Designing a Nanobody Against Odorant Binding Protein 20

Target, odorant binding protein 20: MFSLLVLGFLCGVSALTEEQQQIMESLHAECISQTGATEDMIVNARNGDFSEDNKLKCYMKCVFEELGVLDDDGKVDIDGILAMLPDEYKDVATTVFNKCGTQAGTDVCDAIFQTHKCYYAANSEHYFLP

Starting nanobody, numbered sequentially along the chain: QVQLQESGGGLVQPGGSLRLSCAASGTSYRLKPMGWYRQAPGKERELVASIFKKGLAIYAESVEGRFTISRDNVKNTLYLQMNSLKPEDTAMYYCRDFNTGSWGQGTQVTVSS

The predicted pose of the binder on its target:
Amino acid sequence: MFSLLVLGFLCGVSALTEEQQQIMESLHAECISQTGATEDMIVNARNGDFSEDNKLKCYMKCVFEELGVLDDDGKVDIDGILAMLPDEYKDVATTVFNKCGTQAGTDVCDAIFQTHKCYYAANSEHYFLP
Amino acid sequence: QVQLQESGGGLVQPGGSLRLSCAASGTSYRLKPMGWYRQAPGKERELVASIFKKGLAIYAESVEGRFTISRDNVKNTLYLQMNSLKPEDTAMYYCRDFNTGSWGQGTQVTVSS
């Protein structure tokens, strides 16, 4: 059972609409199915504990791929991500995305994983993983 | 830039069906996440269905089981099949390209006896 941490959480993270929650839950389920990432890996990653497991790395890539924000070279389409965010977060997100770009990795899954680690390091308060 | 044009709205009786279309034009446009929104009089625009790059479809609870989103990537057309329509579905319906934030002009759906 999840307690009402809403007041503290709302100060650091916007409350999601019901539609946004459904999208996040569906991406979560779909990308677990595609990659085999475990719930523990994903929960830990939300808190900055990034397992070096390829299942988690490819989970992160799966989410970005479903959102259509990876180009043919596997680079993150920053404008595409920003277009999906509420206006109130676009300035903070732009700063993080421009700072991090697309990190280097041994393959696309690893590159996206390293990119997520950069996002968390740049702004842990606003970091999200579905 | 992507240009979006909705069509297929109209007046329909409760329990009836409509199929909305959203034609996307511009450069080679494929495999993008898109959605259908609606706005009833006096209400905020709400997301009713989304389709993502690999075909994952997501629905608002109020339309699940009744509406089906689909896409024809050859024709660059997004569809919304609306079945078992209710008066509560009366709204202006808009398509949106999530990656560009572009909106269409909308098509009216009216469900009334």

All structures here are computer models, and all effects on binding are predicted from them rather than measured.

Problem: With the starting nanobody as the current lead, label the L56->K candidate as a predicted gain, loss or neutral change for binding.

Solution: A predicted loss. Binder L56, in CDR2, rests against target S26 and E30, whereas the lysine candidate cannot be placed reliably on the target. Lysine might seem a natural partner for that glutamate, but the result suggests that leucine's nonpolar packing is worth more here.

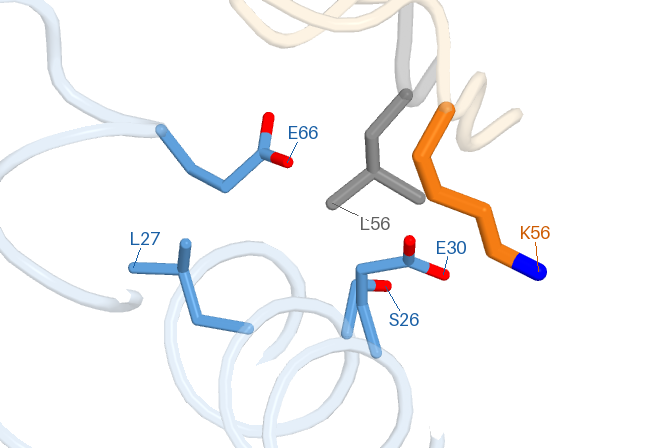
L56->K beside target S26, L27, E30 and E66, with the old side chain gray, the new one orange and the target's residues blue. Only one of the repeated predictions is pictured each time, with dashes for its possible hydrogen bonds; the description keeps to bonds found in a majority of the models.

Problem: Suppose someone swaps in F52->G and Y59->P. Is that a predicted upgrade for binding?

Solution: No, a large predicted downgrade. In CDR2, binder F52 lies against target I23, E66 and L67, while binder Y59 grazes target Q22. No dependable binding mode remains. Glycine removes the aromatic ring and proline restricts the backbone, so either mutation could be responsible.

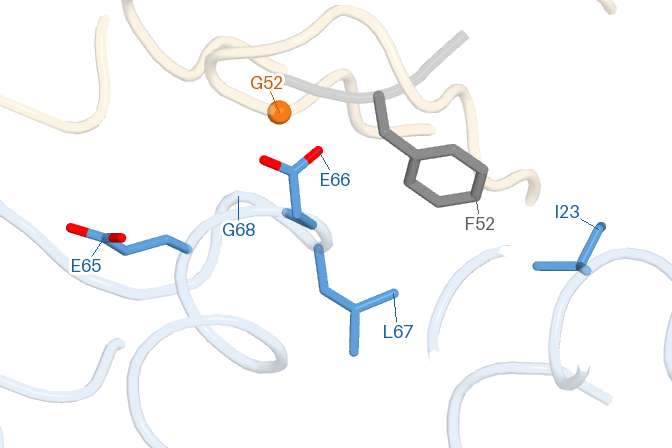
F52->G among target I23, E65, E66, L67 and G68.

Problem: Would you expect the candidate with S50->G, F52->L and K54->H to bind more tightly or more loosely than the current lead?

Solution: More loosely, by prediction. Of these CDR2 residues, S50 has no consistent contact, F52 covers target I23 and L67, and K54 touches target E65 and E66, with a backbone hydrogen bond to the latter. The candidate's placement is uncertain. A smaller hydrophobic side chain and the loss of positive charge beside two glutamates are both plausible costs.

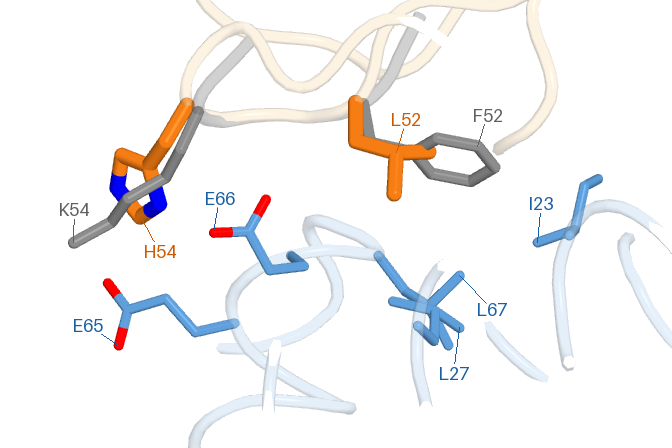
K54->H and F52->L near target I23, L27, E65, E66 and L67.

Problem: Is the F52->T candidate predicted to bind more tightly than the current lead?

Solution: No, it is predicted to bind far less tightly. With threonine replacing the ring against target I23, E66 and L67, no convincing complex forms. This single mutation isolates binder position 52, where a short, polar side chain probably cannot cover the hydrophobic surface.

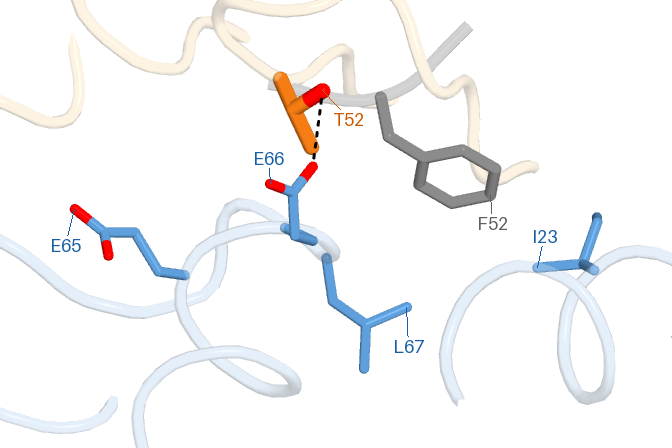
F52->T facing target I23, E65, E66 and L67.

Problem: Say whether the candidate with L31->K and K53->A gains or loses predicted affinity.

Solution: It gains predicted affinity and becomes the current lead. Binder position 31, in CDR1, has no consistent contact before or after. In CDR2, A53 gives up lysine's contacts with target E65 and G68 but still touches E66 and keeps the backbone-to-backbone hydrogen bond to it. That bond needs no long side chain, though the contacts do not explain the gain, and neither mutation can be credited alone.

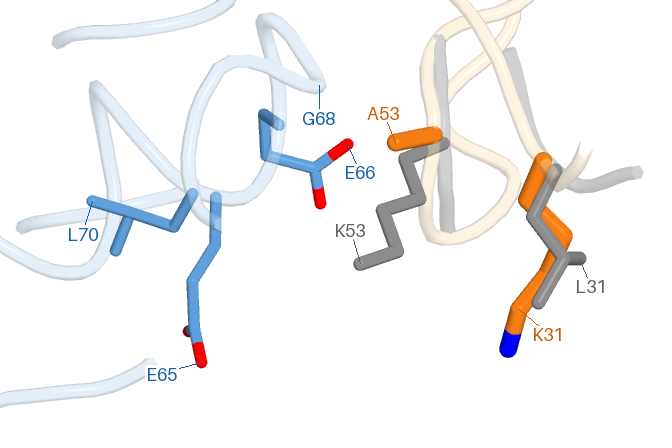
K53->A and L31->K with target E65, E66, G68 and L70.

Problem: Label the candidate with P33->E, F52->E and R96->H as a predicted gain, loss or neutral change.

Solution: A large predicted loss. In the current lead, P33 of CDR1 and F52 both touch target L67, and R96 of CDR3 hydrogen-bonds to the backbone of target F2. The candidate has no trustworthy placement. Two new carboxylates probably suit neither the hydrophobic surface nor the nearby target glutamates, and losing the arginine may add to the cost.

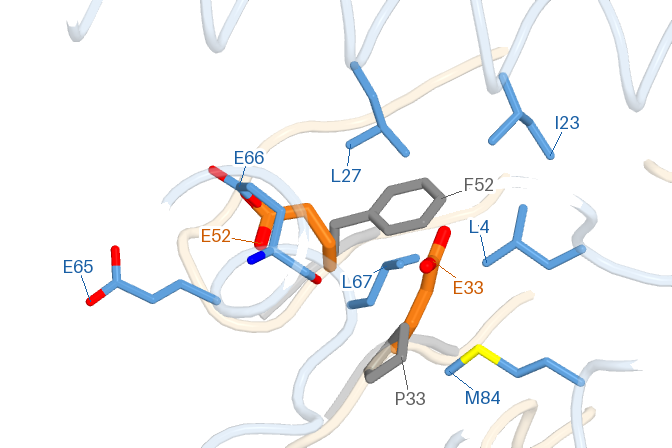
P33->E and F52->E, laid onto the earlier design's pose, near target I23, L27, E66, L67 and M84.

Problem: Suppose G101->D is swapped in. Would predicted binding be upgraded?

Solution: Yes, a predicted upgrade, and the mutation is carried forward. Binder position 101, in CDR3, only brushes target A83 as either glycine or aspartate, so the contacts leave the gain unexplained.

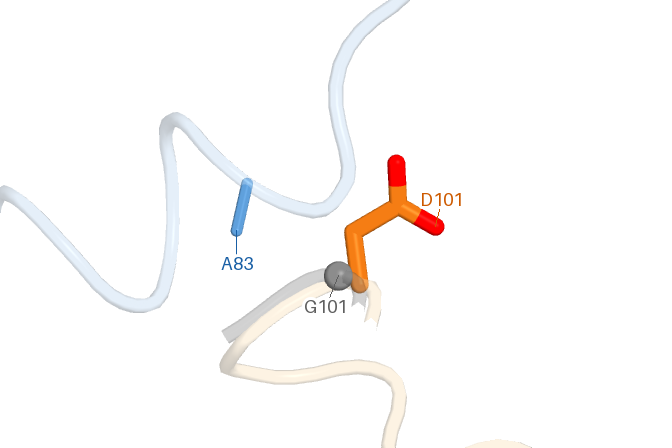
G101->D next to target A83.

Problem: Would the candidate with K54->Y, Y59->K and F98->W be expected to bind more tightly or more loosely than the current lead?

Solution: More loosely, as modelled. Binder Y54 still touches target E65 and E66, but lacks the salt bridge to E65 and hydrogen bond to Q34 that lysine makes in the current lead. Binder position 59 loses its backbone hydrogen bond to target Q22. In CDR3, W98 reaches target I23 as well as M84, while nearby CDR2 contacts shift. The larger ring apparently does not make up for the lost polar bonds.

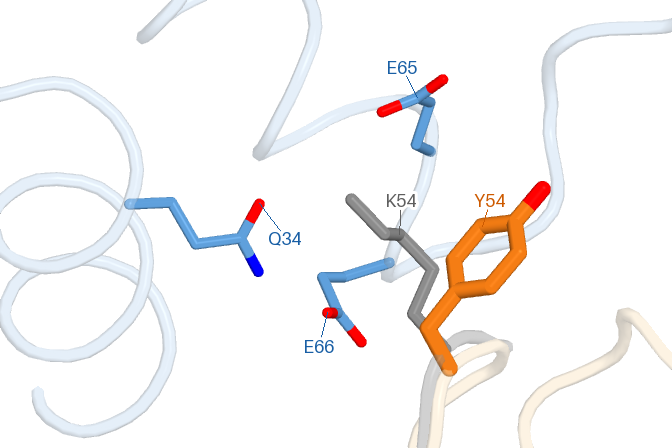
K54->Y beside target Q34, E65 and E66.

Problem: Does the K54->A candidate bind more tightly than the current lead in the predictions?

Solution: No, its predicted binding is weaker. Binder A54 keeps the contact and backbone hydrogen bond with target E66, but loses the links to E65 and Q34. This suggests that lysine's charged tip is useful in the current lead.

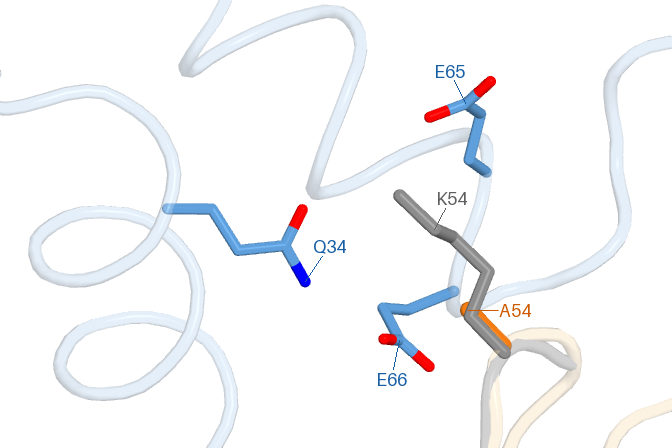
K54->A beside target Q34, E65 and E66.

Problem: Say whether the Y29->V candidate gains or loses predicted affinity.

Solution: Neither; predicted affinity is about the same, and the current lead stays. Neither residue at this CDR1 position holds a lasting contact with the target, which probably explains the tolerance.

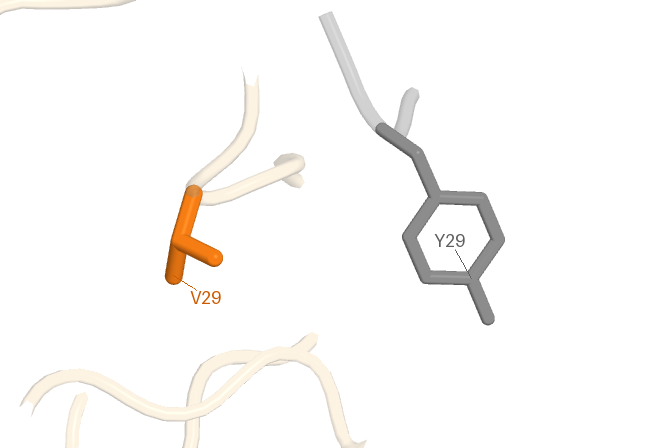
Y29->V, with the old binder laid onto the new pose and no target residue close enough to draw.

Problem: Label the L56->V candidate as a gain, loss or neutral change in predicted binding.

Solution: A predicted loss. Binder L56 spans target S26, L27 and E30, whereas valine reaches only E30. Binder F52 also trades target L67 for S26 and L27. Together with the lysine result, this suggests that position 56 needs both nonpolar character and leucine's reach.

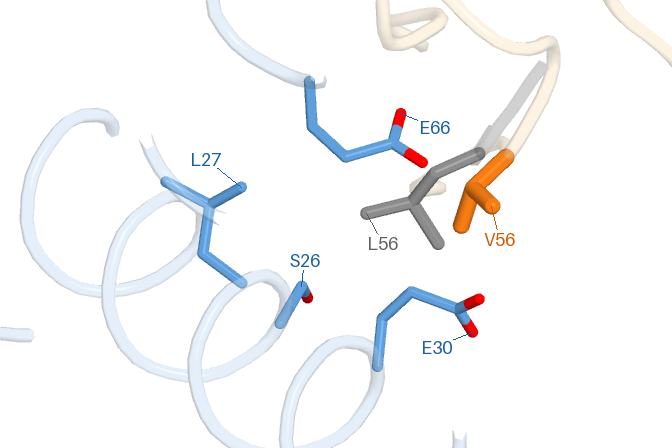
L56->V near target S26, L27, E30 and E66.

Problem: Suppose someone swaps in P33->V. Is an upgrade in binding expected?

Solution: Yes, an upgrade is predicted, and this becomes the current lead. Binder V33 keeps proline's contact with target L67 and adds M84, plausibly because its branched, nonpolar side chain fits against both. Elsewhere, binder N99 gains target M84, binder F52 trades target L67 for L27, and binder K54 loses its packing against target E65 and its backbone hydrogen bond to E66.

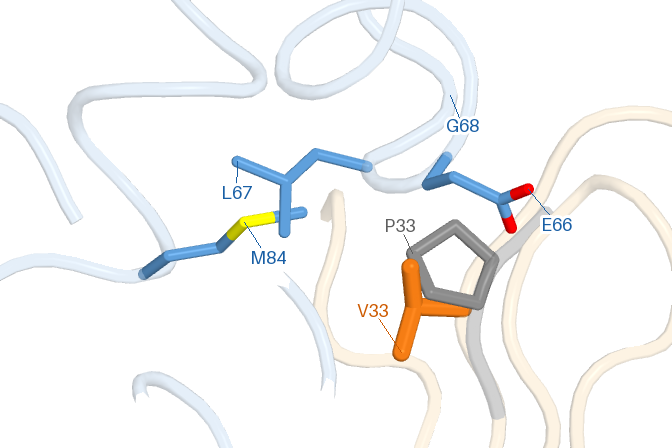
P33->V with target E66, L67, G68 and M84.

Problem: Would you expect tighter or looser binding from the candidate with F52->S and Y59->S?

Solution: Looser binding is predicted. The nanobody sits differently, with S52 against target L67 and M84, whereas phenylalanine meets I23, S26, L27 and E66. Binder position 59 loses its backbone hydrogen bond to target Q22. The ring may help set the orientation, although the two mutations cannot be separated.

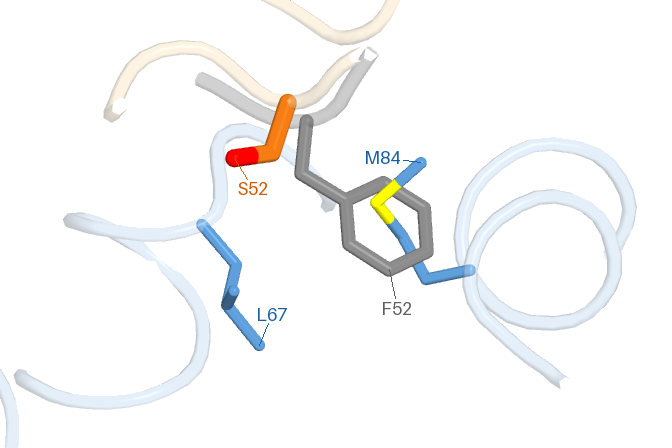
F52->S near target L67 and M84, with the old binder laid onto the new pose.

Problem: With V33 now in the binder, is the K54->A candidate predicted to bind more tightly than the current lead?

Solution: No, less tightly again, by prediction. Binder K54 forms a salt bridge with target E65 and leans on E66, while alanine only skims E66. Nothing appears to replace the lost charge pair.

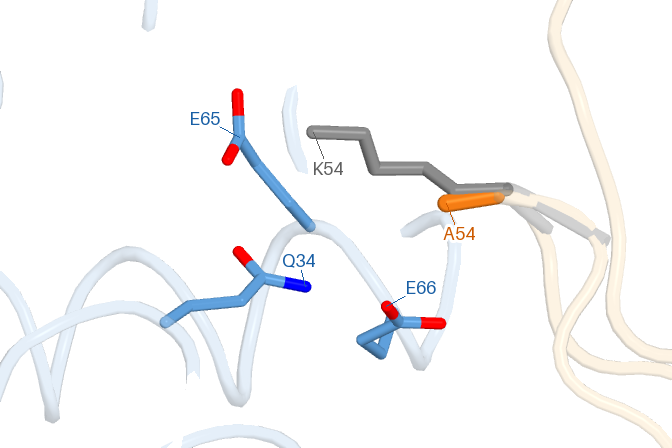
K54->A near target Q34, E65 and E66.

Problem: Say whether the candidate with F52->W, F98->I and D101->Q gains or loses predicted affinity.

Solution: It loses a great deal of predicted affinity. Binder W52 covers much the same patch as phenylalanine, and Q101 adds a hydrogen bond to the backbone of target A83. However, binder I98 scarcely reaches target M84, which phenylalanine contacts, and binder V33 and I58 lose target M84 and I23, respectively. Disturbed hydrophobic packing may outweigh the new bond, but no single mutation can be blamed.

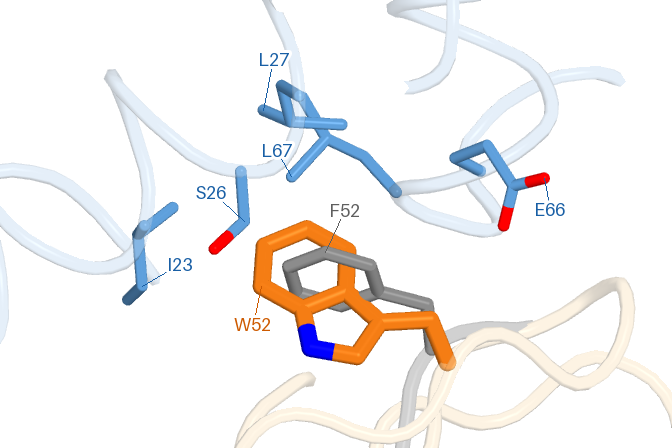
F52->W among target I23, S26, L27, E66 and L67.

Problem: Label the candidate with R30->S, K54->A and A57->I as a predicted gain, loss or neutral change.

Solution: A predicted gain, and all three mutations enter the current lead. Binder positions 30, in CDR1, and 57, in CDR2, have no consistent target contact before or after. Binder A54 gives up the salt bridge to target E65, yet both it and G55 gain backbone hydrogen bonds to target E66. Binder F52 adds target L67, and binder L56 adds target L27. Since K54->A alone fares worse, one or both companions may help CDR2 settle in a way that makes the lysine dispensable.

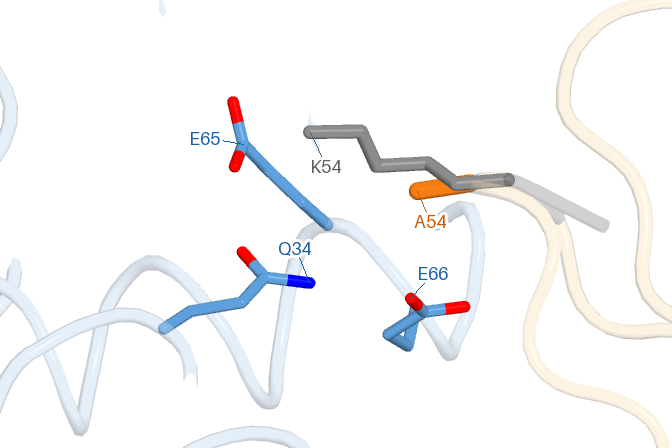
K54->A with target Q34, E65 and E66.

Problem: Suppose F52->V and N99->R are swapped in. Is that a predicted upgrade?

Solution: No, a large predicted downgrade. Binder F52 covers target I23, L27, E66 and L67, while N99 in CDR3 hydrogen-bonds to the backbone of target L67 and G68 and touches M84. The candidate finds no reliable fit. Valine may be too small for the first site, and arginine too long for the second.

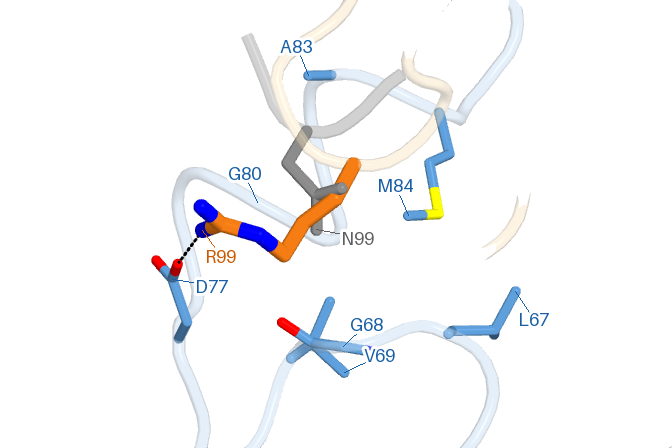
N99->R near target L67, G68, V69, D77, G80, A83 and M84.

The best design overall carries R30->S, L31->K, P33->V, K53->A, K54->A, A57->I and G101->D. Its predicted binding is far better than that of the starting nanobody, and its interface is modelled with confidence.

Final nanobody: QVQLQESGGGLVQPGGSLRLSCAASGTSYSKKVMGWYRQAPGKERELVASIFAAGLIIYAESVEGRFTISRDNVKNTLYLQMNSLKPEDTAMYYCRDFNTDSWGQGTQVTVSS

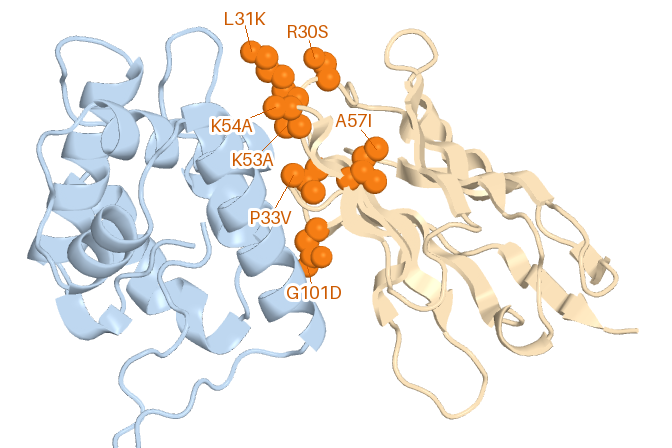
The whole final complex, with the target pale blue, the binder pale orange and side chains that differ from the start as orange spheres.

Against this target, the predictions favor well-fitted hydrophobic cover over its helical residues I23, L27, L67 and M84. On the binder, that means phenylalanine at 52, leucine at 56 and valine at 33, supported by I58 and F98. Every candidate that replaces F52 fares worse, though only threonine is tested alone.

The predictions also favor a surrounding set of hydrogen bonds involving backbone atoms: binder positions 53 to 56 with target E66, binder Y59 with target Q22, and binder N99 with target L67 and G68. In the final model, binder K31 also pairs with target D72, and framework residues Y37 and L47 meet target E19. Alanine suffices at binder position 53, and aspartate is preferred to glycine at 101 for unclear reasons. At 54, lysine is favored over alanine as a lone change, while alanine succeeds alongside S30 and I57.

The predictions argue against shrinking or polarizing binder position 52, shortening or charging position 56, and accepting a new contact at the price of established packing or hydrogen bonds.